# Sequence changes in a minibinder against an AsnC/Lrp domain protein

Target sequence: MEKVYVLLKVEVGSEREVLNALDEIPDIKESYQIHGIYDIIIRVEAETLQEFKDVVYKRIKNIDKIRSTLTMICLKEGDVQVGV

Starting binder, 79 residues: MTDEEREEAMEILLEAIIQLNEELEKNGPPENEEALAKALKKIIERIMKSRGSKTRQTVRVYDDDGEIPFEAEVPAKKQ

Co-folded model of the target and the binder:
Amino acid sequence: MEKVYVLLKVEVGSEREVLNALDEIPDIKESYQIHGIYDIIIRVEAETLQEFKDVVYKRIKNIDKIRSTLTMICLKEGDVQVGV
Amino acid sequence: MTDEEREEAMEILLEAIIQLNEELEKNGPPENEEALAKALKKIIERIMKSRGSKTRQTVRVYDDDGEIPFEAEVPAKKQ
């Protein structure tokens, strides 16, 4: 199980719209509106890093009004990096 | 790593992200990717020390264009 935080910067005033769209993605376990340069942080859990990159992240990127993302992956100790 | 250790690492990372996000708002965006990585690592190390945490993890960061060359080992292996 891969555990990931994704930070989202969204268009001004679209935070609720984006949060509503995120609720439709089952792999997203938690979502928070936060203060700062990024507007939203989400916690994603996926079976593999490949599934995250190929399926979940692409669904996130399809949401309108997301201006940029920053993804932080907590690697398991002793785990092998999955190349892109 | 146990599930509890993994969750502690995730909690520390979340706290660090929240603090980083607020610092960048006050001080402006980082000059480059290296500056972002250093700031995040510094905050994580501070939180780990404050909690007395011994949980190890490596954090990998990606932006929209691909992987940013940044890794932070958390916690430090000594003490």
């Amino acid at each position: 199980m891969e555990k990931v935080y994704v930070l989202l910067k969204v268009e001004v005033g679209s935070e609720r719209e984006v949060l509503n769209a995120l609720d439709e993605i089952p792999d997203i376990k938690e979502s928070y509106q936060i203060h700062g340069i990024y507007d939203i942080i989400i916690r994603v859990e996926a079976e593999t890093l490949q599934e995250f990159k190929d399926v979940v992240y692409k669904r996130i990127k399809n949401i309108d009004k997301i201006r940029s993302t920053l993804t932080m992956i907590c690697l398991k100790e002793g785990d092998v990096q999955v190349g892109v | 790593m146990t599930d509890e250790e993994r969750e502690e690492a995730m909690e520390i990372l979340l706290e660090a992200i929240i603090q980083l996000n607020e610092e960048l708002e006050k001080n402006g965006p980082p000059e480059n990717e290296e500056a972002l990585a250093k700031a995040l690592k510094k905050i994580i190390e501070r939180i780990m020390k404050s909690r007395g945490s011994k949980t190890r993890q490596t954090v990998r960061v990606y932006d929209d264009d691909g992987e940013i060359p940044f890794e932070a080992e958390v916690p430090a292996k000594k003490q």

The target is a transcription regulator AsnC/Lrp ligand binding domain-containing protein from a marine sediment metagenome. The binder's first helix lies across target strand residues Y5, L7, I41 and M72 and reaches the target's I34–Y38 loop. A binder strand pairs with the target backbone at T71, I73 and L75.

All structures and outcomes here come from a model's predictions, not from measurements. Each step changes the current lead, the best binder so far.

## Step 1: E4->A/M10->S/I17->A

Q: In the first helix, E4 has no steady target contact, M10 rests against target K3, Y5, R43 and C74, and I17 against target Y5, L7, I41 and M72. What if all three shrink?

A: Predicted binding is essentially unchanged, and the starting design stays. S10 hydrogen-bonds to target Y5, while A17 reaches only target M72. New contacts, including a backbone bond from binder N21 to target I37, may offset the lost packing.

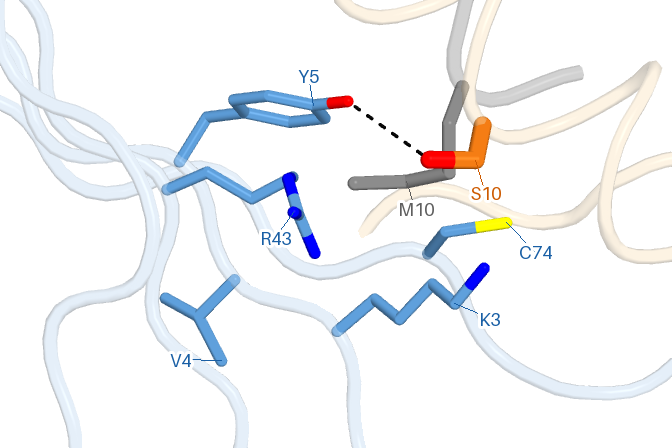
M10->S, with the old side chain gray, the new one orange, and target K3, Y5, R43 and C74 blue. In every panel, a dashed line is a polar contact in that particular model; the discussion ignores those that don't recur across predictions.

## Step 2: L14->F/L24->M

Q: On the same helix, L14 touches target Y5 and I41, and L24 touches target I37. What do an aromatic ring and a flexible methionine do here?

A: Predicted affinity increases, making this the current lead. Both keep their partners, while F14 adds target Y32 and M24 adds target Y38. Broader hydrophobic coverage probably helps, though neither change is tested alone.

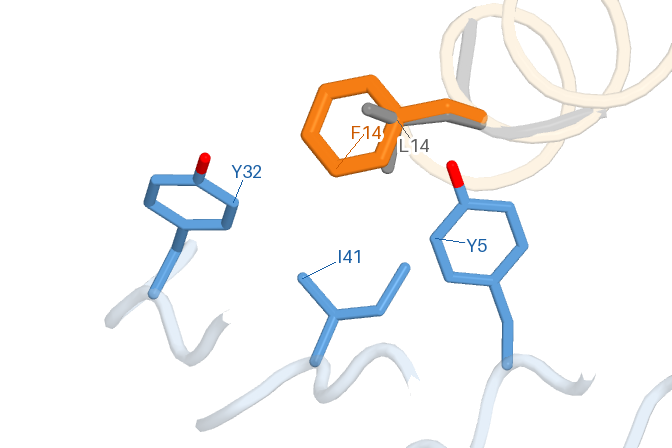
L14->F beside target Y5, Y32 and I41.

## Step 3: M10->S

Q: M10 lies against target K3, Y5, R43 and C74. What happens when serine is the only change?

A: The variant is predicted to bind more weakly and is dropped. Serine bonds to target Y5, but the methionine's packing disappears, and binder R6 loses several contacts. These losses may have been masked in step 1, where other residues differed.

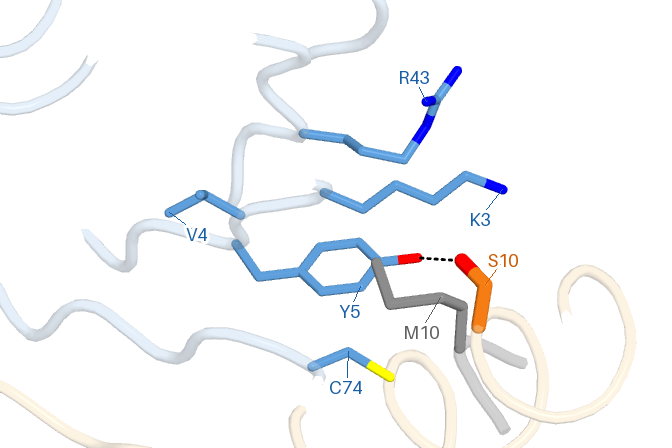
M10->S among target K3, Y5, R43 and C74.

## Step 4: T58->L

Q: Strand residue T58 touches target L75 and pairs with its backbone. Does leucine alter the picture?

A: Predicted affinity holds about level, so T58 stays. Leucine keeps both interactions and also reaches target E77. The backbone bond, available to either residue, may be what counts.

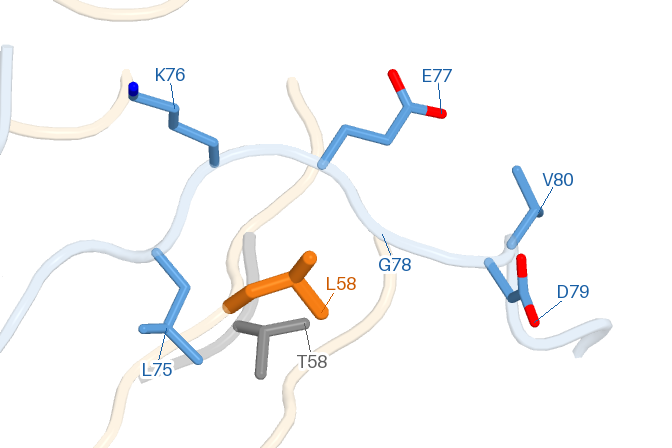
T58->L near target L75, K76 and E77.

## Step 5: R6->E/L13->K/L20->P

Q: In the first helix, R6 bonds to the target backbone at M1 and C74 and touches target K3 and K76. L13 covers target Y5 and M72, and L20 grazes that methionine. How does this trio of changes fare?

A: By the model, it is far less likely to bind, and it is discarded. No reliable placement emerges. Proline may disrupt the helix and lysine may bury a charge, but their effects cannot be separated from the charge reversal at position 6.

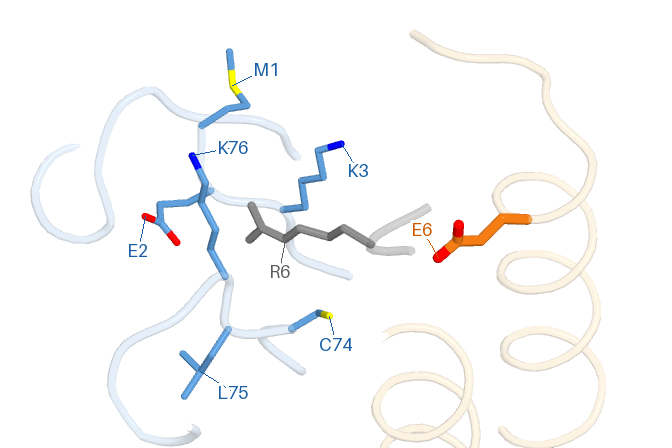
R6->E, with the variant overlaid on the earlier pose, near target M1, K3, C74 and K76.

## Step 6: N21->S/D64->Y

Q: Helix residue N21 hydrogen-bonds to the target backbone at H35, I37 and Y38. Loop residue D64 bonds to target Y57 and T69 and forms a salt bridge with target K61. What follows from replacing both?

A: Predicted binding is sharply reduced, and neither change is kept. The model cannot place the binder with confidence. Serine may be too short to bridge the target loop, and tyrosine may fit the aspartate's polar site poorly.

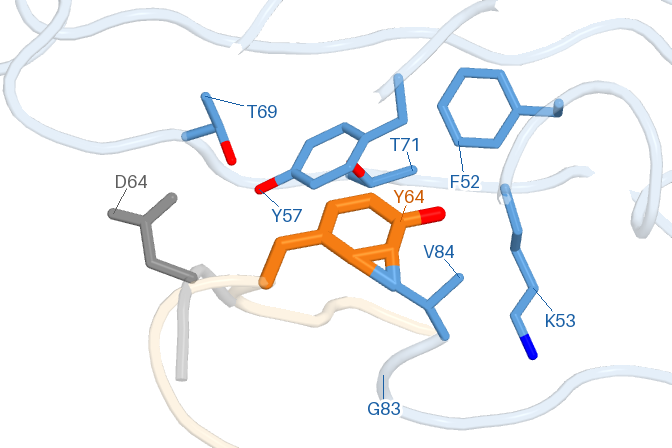
D64->Y with target F52, K53, Y57, T69 and T71.

## Step 7: N21->K/L40->A

Q: N21 bonds to the target's loop backbone, while L40, in the second helix, leans on target M72. What do lengthening one and trimming the other do?

A: The pair is predicted to destabilize the complex greatly and is set aside. The binding geometry becomes uncertain. Lysine cannot both donate and accept side-chain hydrogen bonds as asparagine does, and alanine offers less hydrophobic surface, so either could be responsible.

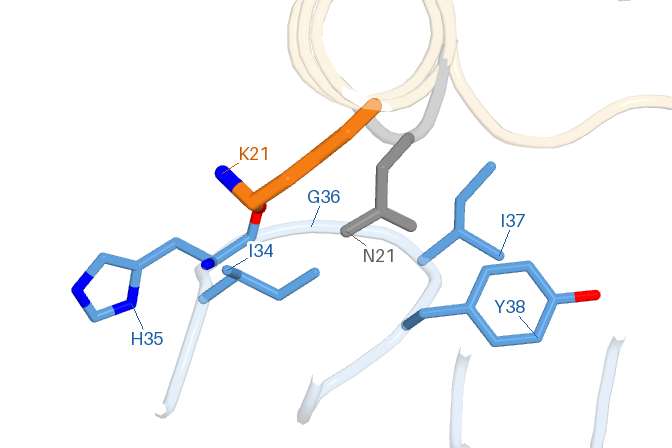
N21->K at target residues I34 through Y38.

## Step 8: I17->V/I18->R/E71->P

Q: I17 sits on target Y5, L7, I41 and M72, and I18 on target I34. E71, in the third helix, has no lasting target partner. How do these replacements perform?

A: Predicted affinity decreases steeply, leaving the current lead in place. There is no dependable pose to inspect. Since position 17 accepts alanine in step 1, arginine at a hydrophobic contact or proline in a helix seems a likelier cause than valine.

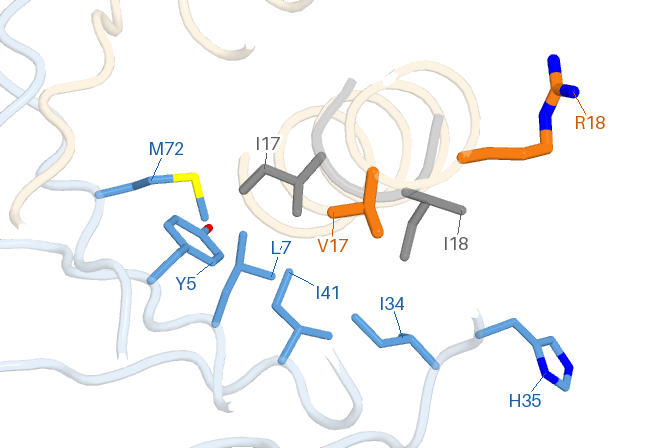
I17->V/I18->R with target Y5, L7, I34, I41 and M72.

## Step 9: V61->I

Q: Strand residue V61 contacts target L70. Does one extra carbon matter?

A: Predicted binding is improved, and I61 joins the current lead. Its partner is still target L70. Isoleucine may fill the space better, but the contacts alone do not explain the gain.

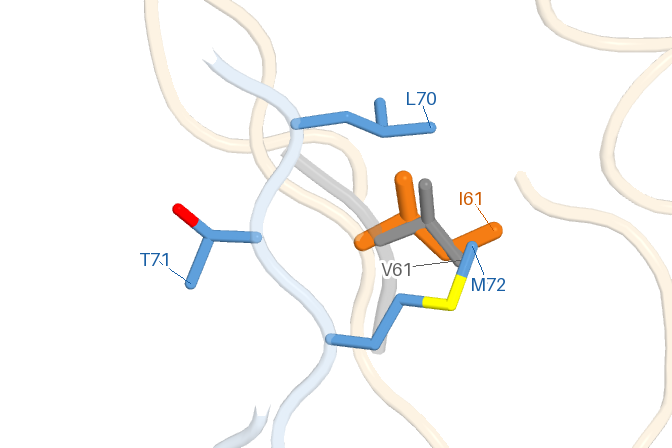
V61->I beside target L70, T71 and M72.

## Step 10: E71->Q

Q: Binder E71 makes no consistent contact with the target. What does removing its charge do?

A: Predicted binding is about the same, and the change is not adopted. Glutamine only brushes target L75, suggesting a peripheral position.

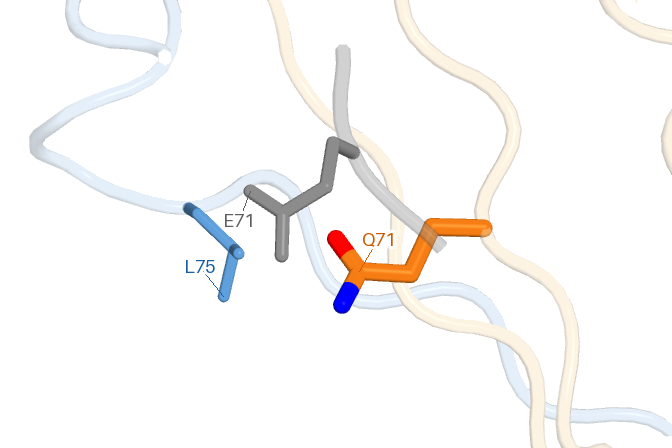
E71->Q near target L75, with the old binder overlaid on the new pose.

## Step 11: L20->Y

Q: L20 in the first helix only just reaches target M72. What does a larger, aromatic side chain bring?

A: Predicted affinity decreases, so leucine stays. Tyrosine finds no stable target partner, and binder M24 loses its contact with target Y38. The bulky ring may disturb nearby packing.

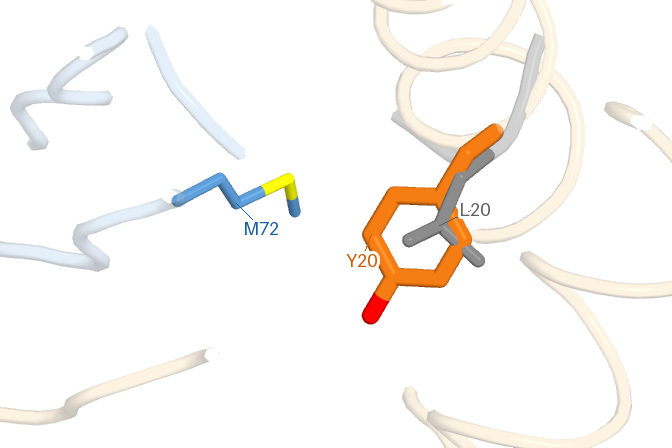
L20->Y near target M72.

## Step 12: R6->Y

Q: R6 bonds to the backbone of target M1 and C74 and lies along target K3 and K76. How does tyrosine compare?

A: The model predicts similar binding, and the current lead stands. Y6 bonds to the backbone of target K3 and rests against target K3, C74 and K76. Binder D3 gains a salt bridge to target K76 while binder M10 loses some packing, plausibly an even trade.

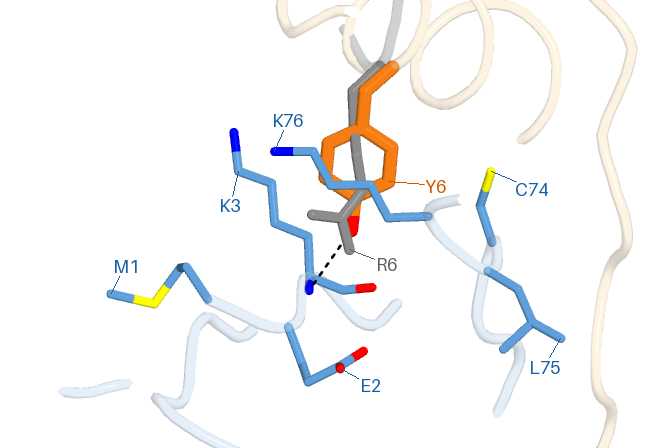
R6->Y among target M1, K3, C74 and K76.

## Step 13: Q57->E/D64->E

Q: In the binder's loops, Q57 skims target C74, and D64 engages target Y57, K61, S68 and T69. What if both become glutamate?

A: The variant is predicted to bind far more weakly and is rejected. E57 settles against target C74, but E64 lacks the salt bridge to target K61 and has altered hydrogen bonds. Its extra length may spoil the fit, although the new charge at 57 could also contribute.

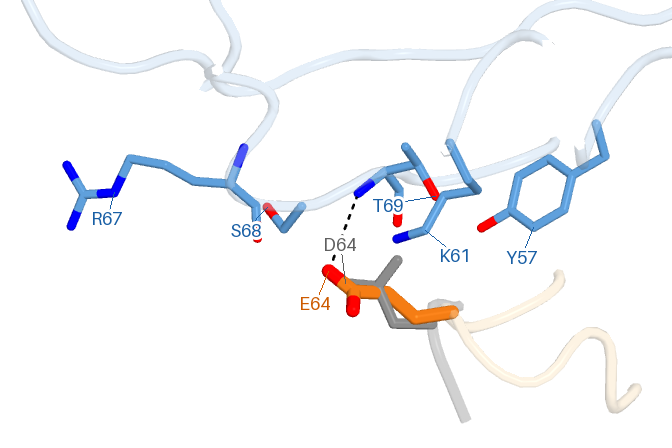
D64->E with target Y57, K61, S68 and T69.

## Step 14: R6->K/A9->E

Q: R6 contacts target M1, K3, C74 and K76, and its helix neighbor A9 lightly touches target C74. What do lysine and glutamate do in their places?

A: Predicted binding is greatly reduced, so both are left behind. K6 loses the bonds to the target backbone, E9 gains no firm contact, and binder M10 and L13 lose target C74 and M72, respectively. This end of the helix may sit less snugly.

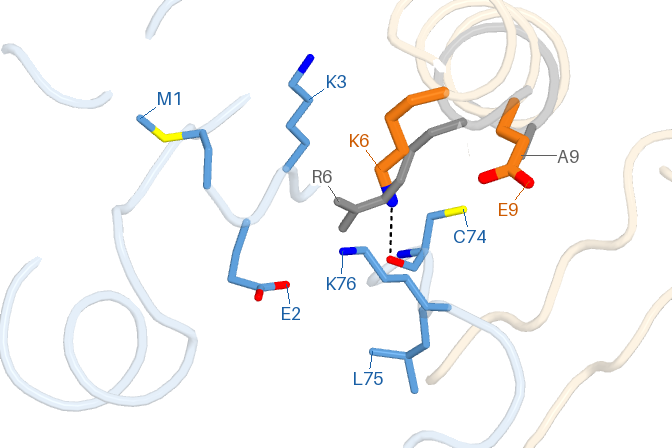
R6->K/A9->E near target M1, K3, C74 and K76.

## Step 15: R6->Y/D63->I/E67->F

Q: R6 bonds to target M1 and C74, strand residue D63 grazes target Y57, T69 and L70, and third-helix E67 has no regular target contact. What comes of replacing all three charges?

A: The combination is predicted to stabilize the complex and becomes the current lead. F67 nestles against target F52, K53, Y57 and T71, I63 remains marginal, and Y6 repeats its step 12 contacts. Binder D64 gains backbone hydrogen bonds but loses its salt bridge, and binder I61 loses target L70. Since R6->Y alone is neutral, the new F67 patch is a plausible cause, though it is never tested separately.

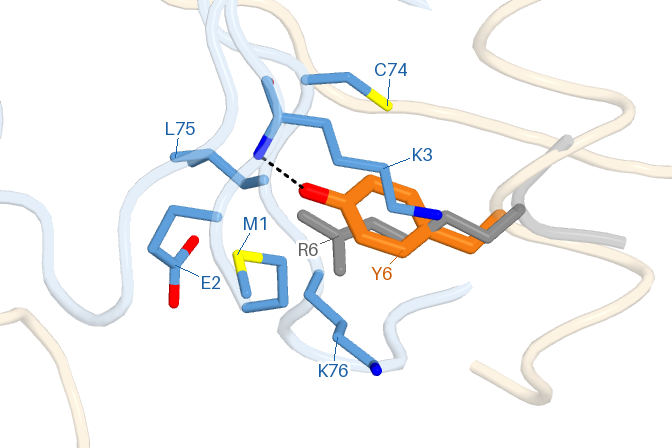
R6->Y beside target K3, C74 and K76.

## Step 16: E25->A

Q: E25, late in the first helix, touches target G36 and bonds to the backbone of target I37. What does trimming it do?

A: Predicted affinity hardly moves, and E25 is retained. Alanine still touches target G36 but loses the hydrogen bond, which appears dispensable.

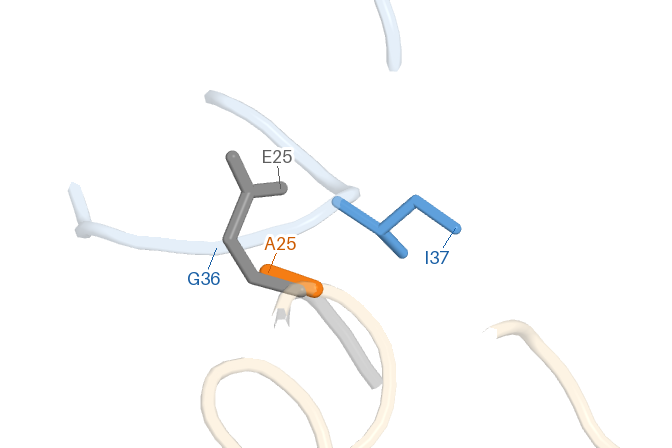
E25->A beside target G36 and I37.

## The resulting design and what the target wants

The best design comes from step 15 and carries R6->Y/L14->F/L24->M/V61->I/D63->I/E67->F. It is predicted to bind much more tightly than the start.

Final sequence: MTDEEYEEAMEILFEAIIQLNEEMEKNGPPENEEALAKALKKIIERIMKSRGSKTRQTVRIYIDDGFIPFEAEVPAKKQ

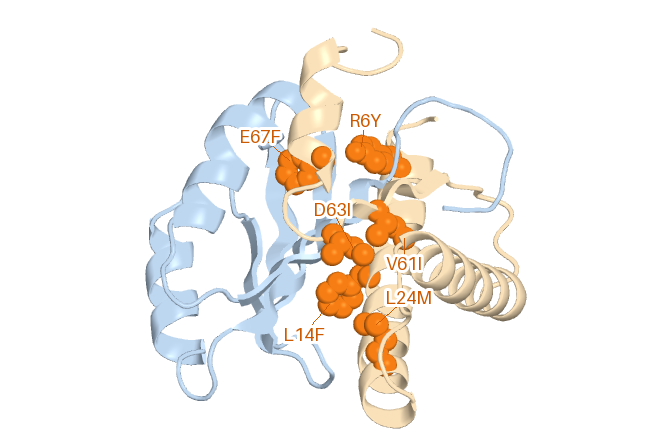
The final complex, with the target pale blue, the binder pale orange and side chains that differ from the start as orange spheres.

The predictions favor a hydrophobic helix face, with binder M10, L13, F14 and I17 covering the surface around target Y5, and binder M24 and the amide of N21 meeting the target loop at I37 and Y38. Position 6 accepts arginine or tyrosine, both of which bond to the target backbone.

Along the target's strand edge, they favor backbone pairing through binder T58, R60 and Y62, isoleucine at 61 and a short aspartate at 64. An aromatic residue at 67, facing target F52 and Y57, probably helps too.

They disfavor serine alone at 10 and tyrosine at 20. The largest predicted losses come from combinations that replace N21 or D64, put proline in a helix, or add charge to the first helix's contact face, though no single change is isolated as their cause.